Target, a gamma-glutamyl cyclotransferase from Bacillota: MKVEKRLNVAYGSNLNLGQMVMRCKAAKVYGKGMLKGYRLLFKGQMENAYCTIEKKRGGKVPVVVWELEPEDEKALDFYEGYPRFYEKEDVKVTLEDGTVITAMVYIMTDKILDRIHLNLPSRSYLETVKEGYKAAGFDETFIEEALAISEKAIKKYPPKFL

Starting binder, a nanobody: QWQLVESGGGLVQAGGSLRLSCTASGFTSSPDVMGWYRQTAGNEREWVAFIWLDGTTKYADSVKGRFTISRDNAKNTVYLQMNSLKPEDTAVYYCATPRPPDSGGPPGGVYWGQGTPVTVSS

Numbering is sequential along each chain, without an antibody scheme. Binder framework and CDR2 residues, including Y37, W47, F50 and W52, cover the target helix carrying G18, V21 and M22. CDR3 reaches the target's aromatic Y50, F78, Y79, F85 and Y86. All structures and binding changes here come from computation, not experiment.

Each variant edits the reference, the best binder so far.

## Variant 1: R99S/G109R

In CDR3, R99 hydrogen-bonds to target Y50, and the G109 backbone to target Y79. Predicted binding shows a loss relative to the reference. The variant has no reliable placement, so contacts cannot explain the loss.

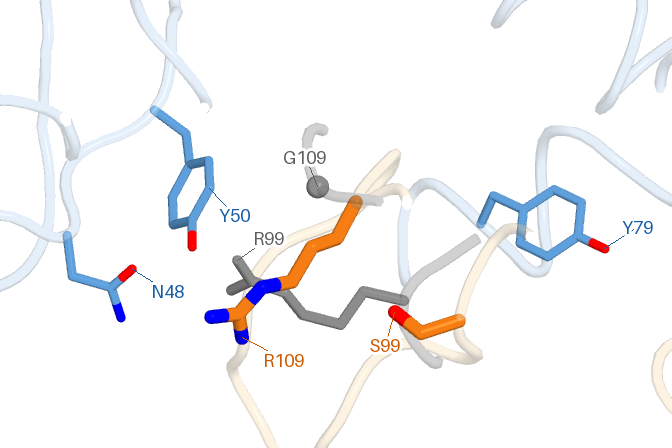
R99S/G109R near target N48, Y50 and Y79, with old side chains gray, new ones orange and target residues blue. Here and below, any dashes link polar atoms that lie close in one sampled model; the text follows the consensus of the predictions, so the two can differ.

## Variant 2: G104D/P106G

Also in CDR3, G104 has no stable contact, while P106 rests on target Y50 and F85. Predicted engagement intensifies greatly, and this becomes the reference. G106 only grazes those rings, and D104 brushes target R84, F85 and R115. Binder R45 gains a salt bridge to target E131, and binder S103 a backbone hydrogen bond to target R84. An acid near two arginines may help, as may a looser loop.

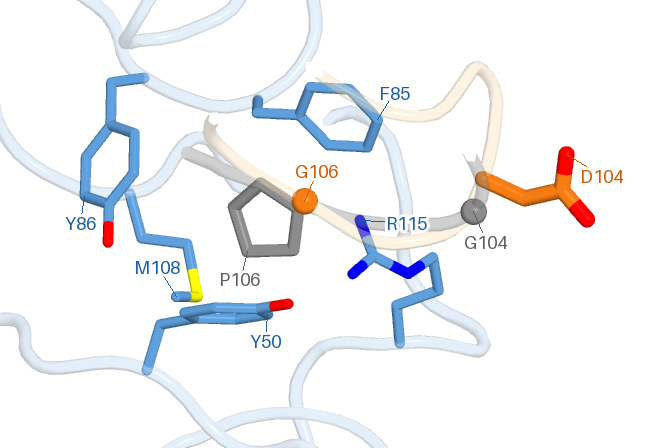
G104D/P106G with target Y50, F85, Y86 and R115.

## Variant 3: F50Y/S103Y

F50 in CDR2 lies against target V21 and M22; S103 bonds through its backbone to target R84. Together, the edits are predicted to disfavor binding. Binder Y50 keeps that packing and hydrogen-bonds to the target G18 backbone, while Y103 trades its bond for packing on R84. That trade, or burying a hydroxyl at 50, could be the cost.

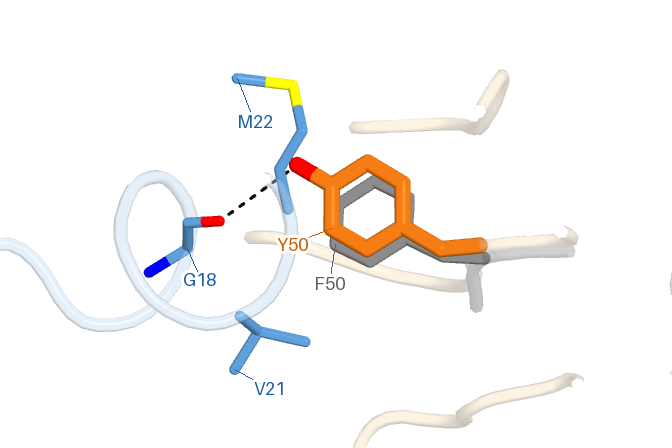
F50Y with target G18, V21 and M22.

## Variant 4: W52M/V110M

W52 in CDR2 covers target V21, M22 and K25, and V110 in CDR3 also meets M22. The computed result is a large loss of binding. No dependable pose emerges; flexible methionines may replace the broad ring and compact valine poorly.

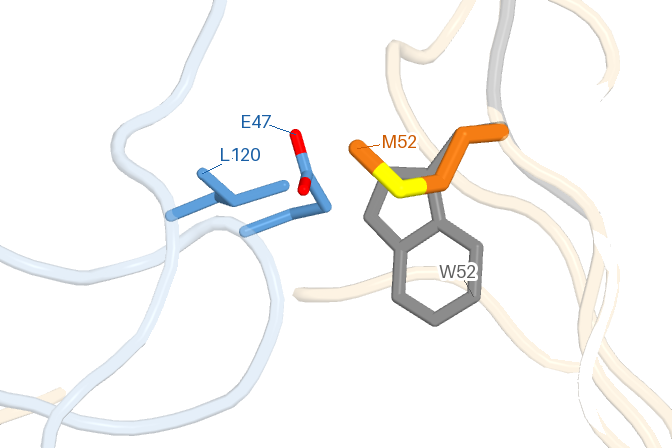
W52M, with the old binder laid onto the new pose, near target E47 and L120.

## Variant 5: P98D/S103D

P98 in CDR3 sits against target M22 and Y79, and S103 bonds to target R84. Engagement is expected to strengthen, and both edits carry forward. D98 keeps the packing and adds a hydrogen bond to Y79, while D103 merely skims R84. The new bond or the added negative charge may contribute.

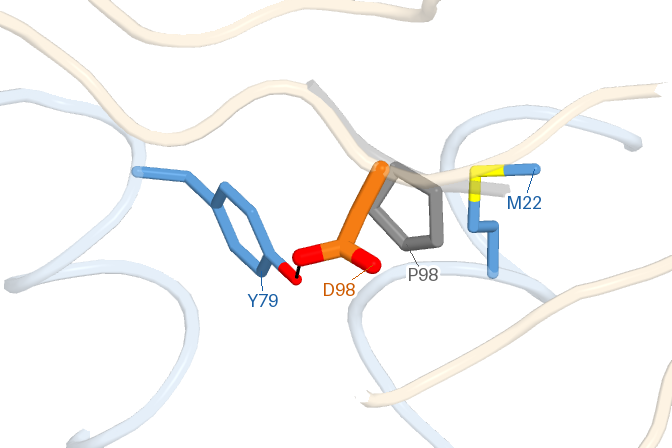
P98D with target M22 and Y79.

## Variant 6: D103S/D104G

Both aspartates lightly touch target R84. In the model, replacing them strongly disfavors binding. S103 regains its backbone bond to R84, and G104 grazes target R84 and R115. The acids probably supply an attraction that needs little direct contact.

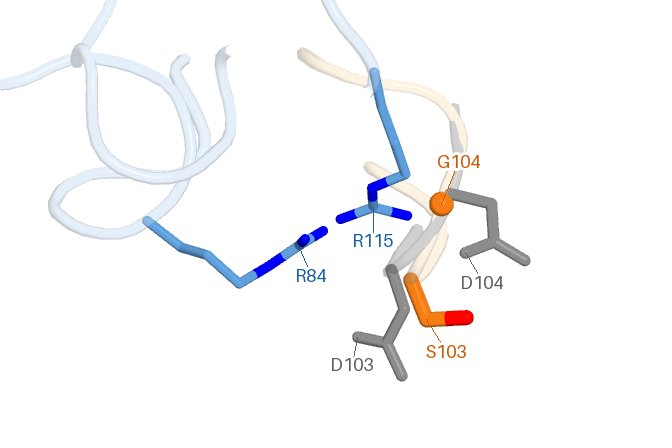
D103S/D104G with target R84 and R115.

## Variant 7: A96F/G108R

In CDR3, A96 just reaches target M22, and the G108 backbone hydrogen-bonds to target R23 and Y79. Predicted binding falls far below the reference. The pose is uncertain, but either bulky side chain might crowd a close approach.

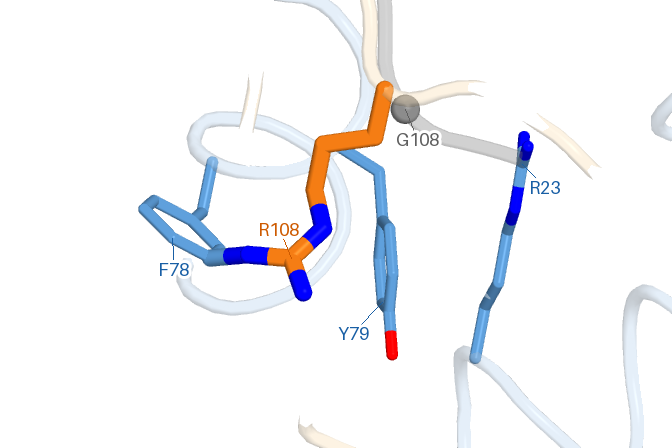
G108R with target R23, F78 and Y79.

## Variant 8: D104F/G106P

D104 brushes target R84, and G106 target Y50 and F85. Modelled engagement fades sharply. P106 restores packing on both rings, and F104 still grazes R84. Lost charge or a stiffer loop is therefore a likelier cause than lost contact.

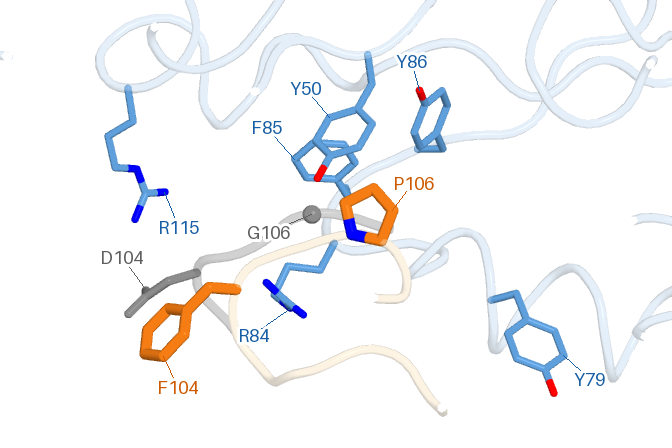
D104F/G106P with target Y50, R84, F85 and R115.

## Variant 9: W52Y/P100L

W52 spans target V21, M22 and K25, while P100 in CDR3 leans on target F78. As a pair, the edits are predicted to disfavor binding heavily. The binder cannot be placed with confidence. Both the smaller ring and the loss of proline's rigidity are possible causes.

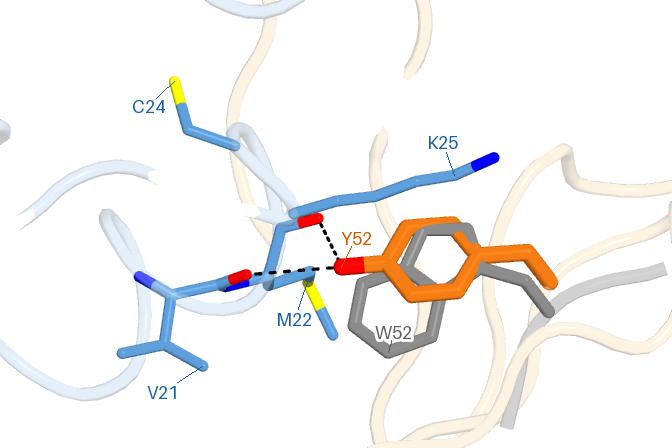
W52Y with target V21, M22 and K25.

## Variant 10: R99G/D103S

R99 now only skims target Y50 and Y79, and D103 target R84. Computed binding shows a large loss. Neither replacement holds a steady contact. Binder D98 exchanges its bond to target Y79 for a salt bridge to R23, and binder D102 bonds to target Y50, suggesting that glycine lets the loop rearrange.

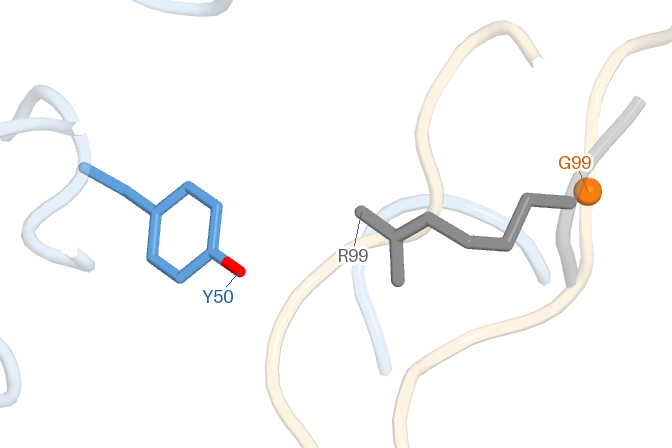
R99G with target Y50.

## Variant 11: S29F/D98L

S29 in CDR1 has no lasting contact; D98 touches target M22 and hydrogen-bonds to Y79. Predicted engagement intensifies, making this the reference. L98 nestles against target M22, R23 and Y79, and binder Y37 gains M22 packing and bonds to the target backbone at G18 and Q19. F29 makes no steady contact, so leucine's nonpolar fit is the likelier, though unisolated, cause.

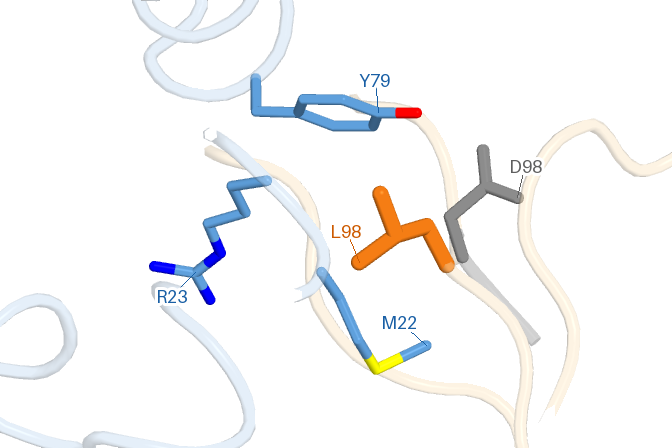
D98L with target M22, R23 and Y79.

## Variant 12: L98D/G109I

L98 contacts target M22, R23 and Y79, and G109 grazes R23. Jointly, the edits appear to disfavor binding in the model. This is despite a D98 salt bridge to R23 and I109 packing on target Y125. Partly burying a charge, or losing glycine's backbone freedom, may outweigh those gains.

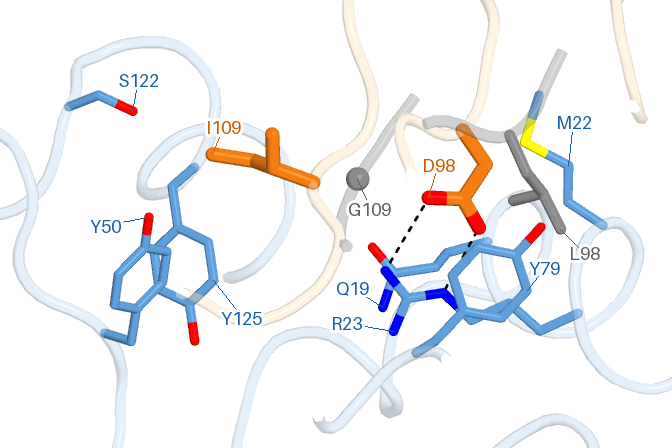
L98D/G109I with target M22, R23, Y79 and Y125.

## Variant 13: L98H/P100T

L98 lies among target M22, R23 and Y79, and P100 against target F78. The prediction is a large loss of binding. H98 keeps the same neighbors, but T100 leaves F78. Losing that contact and proline's constraint may matter, as may histidine's polarity.

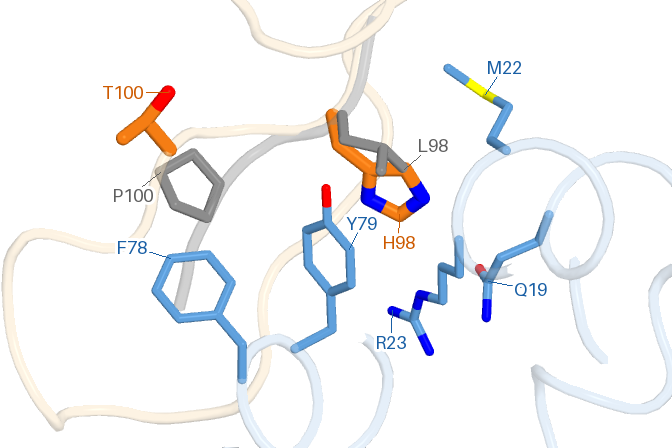
L98H/P100T with target M22, R23, F78 and Y79.

## Variant 14: D103S/G106P

D103 lightly touches target R84 and R115, and G106 target Y50 and F85. Predicted engagement holds about steady, and the reference stays. S103 skims R84, and P106 settles on both rings. Since these edits are tolerated together here, the changes at 104 probably drive variants 2, 6 and 8, and R99G variant 10, although the backgrounds differ.

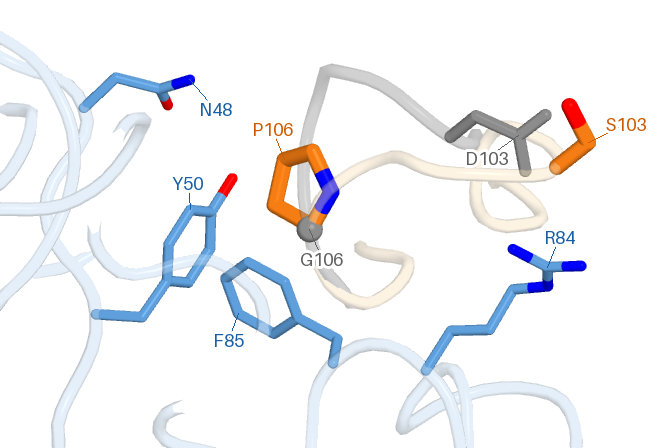
D103S/G106P with target Y50, R84 and F85.

## Variant 15: P107V/V110N

In CDR3, P107 fits against target Y50, E80, F85 and Y86, and V110 against target Q19. Taken together, the edits are expected to disfavor binding. V107 keeps those partners, but N110 only brushes target M22, and binder Y37 loses its Q19 bond and M22 packing. A polar residue at 110 or a less rigid 107 may loosen the fit.

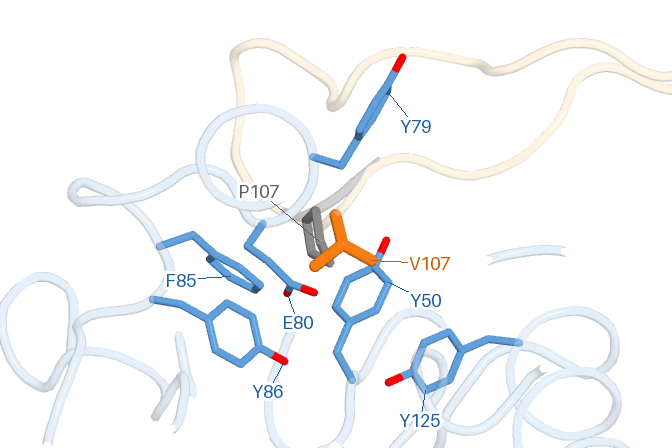
P107V with target Y50, E80, F85 and Y86.

## The resulting design

The best design overall is variant 11, which carries S29F/P98L/S103D/G104D/P106G and is predicted to bind far better than the start, with a confidently modelled interface.

Its sequence: QWQLVESGGGLVQAGGSLRLSCTASGFTFSPDVMGWYRQTAGNEREWVAFIWLDGTTKYADSVKGRFTISRDNAKNTVYLQMNSLKPEDTAVYYCATLRPPDDDGGPGGVYWGQGTPVTVSS

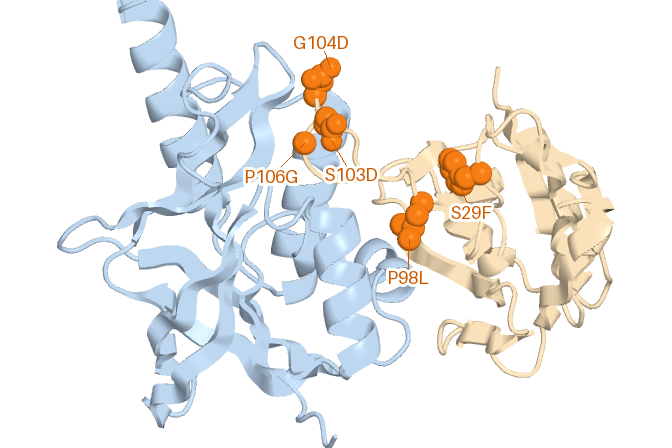
The whole final complex, target pale blue and binder pale orange, with side chains that differ from the start as orange spheres.

## What this target wants

The predictions favor aromatic cover of the target's G18, V21 and M22 by binder Y37, W47, F50 and W52. Binder D54 and E44, never edited, add salt bridges to target K25 and K134, respectively.

In CDR3, they favor leucine at 98 against target M22, R23 and Y79, prolines at 100, 101 and 107 against the target's rings, and valine at 110. An acid at 104, which forms a salt bridge to target R115 in the final model, has the most consistent support. R99 and the glycines at 108 and 109 seem worth keeping, while 103 and 106 look more tolerant.

Because all edits come in pairs, these assignments are inferences. They argue against removing the charge at 104, shrinking W52, replacing P100, adding bulk at 108 or 109, or swapping L98 for a polar residue, even when new contacts result.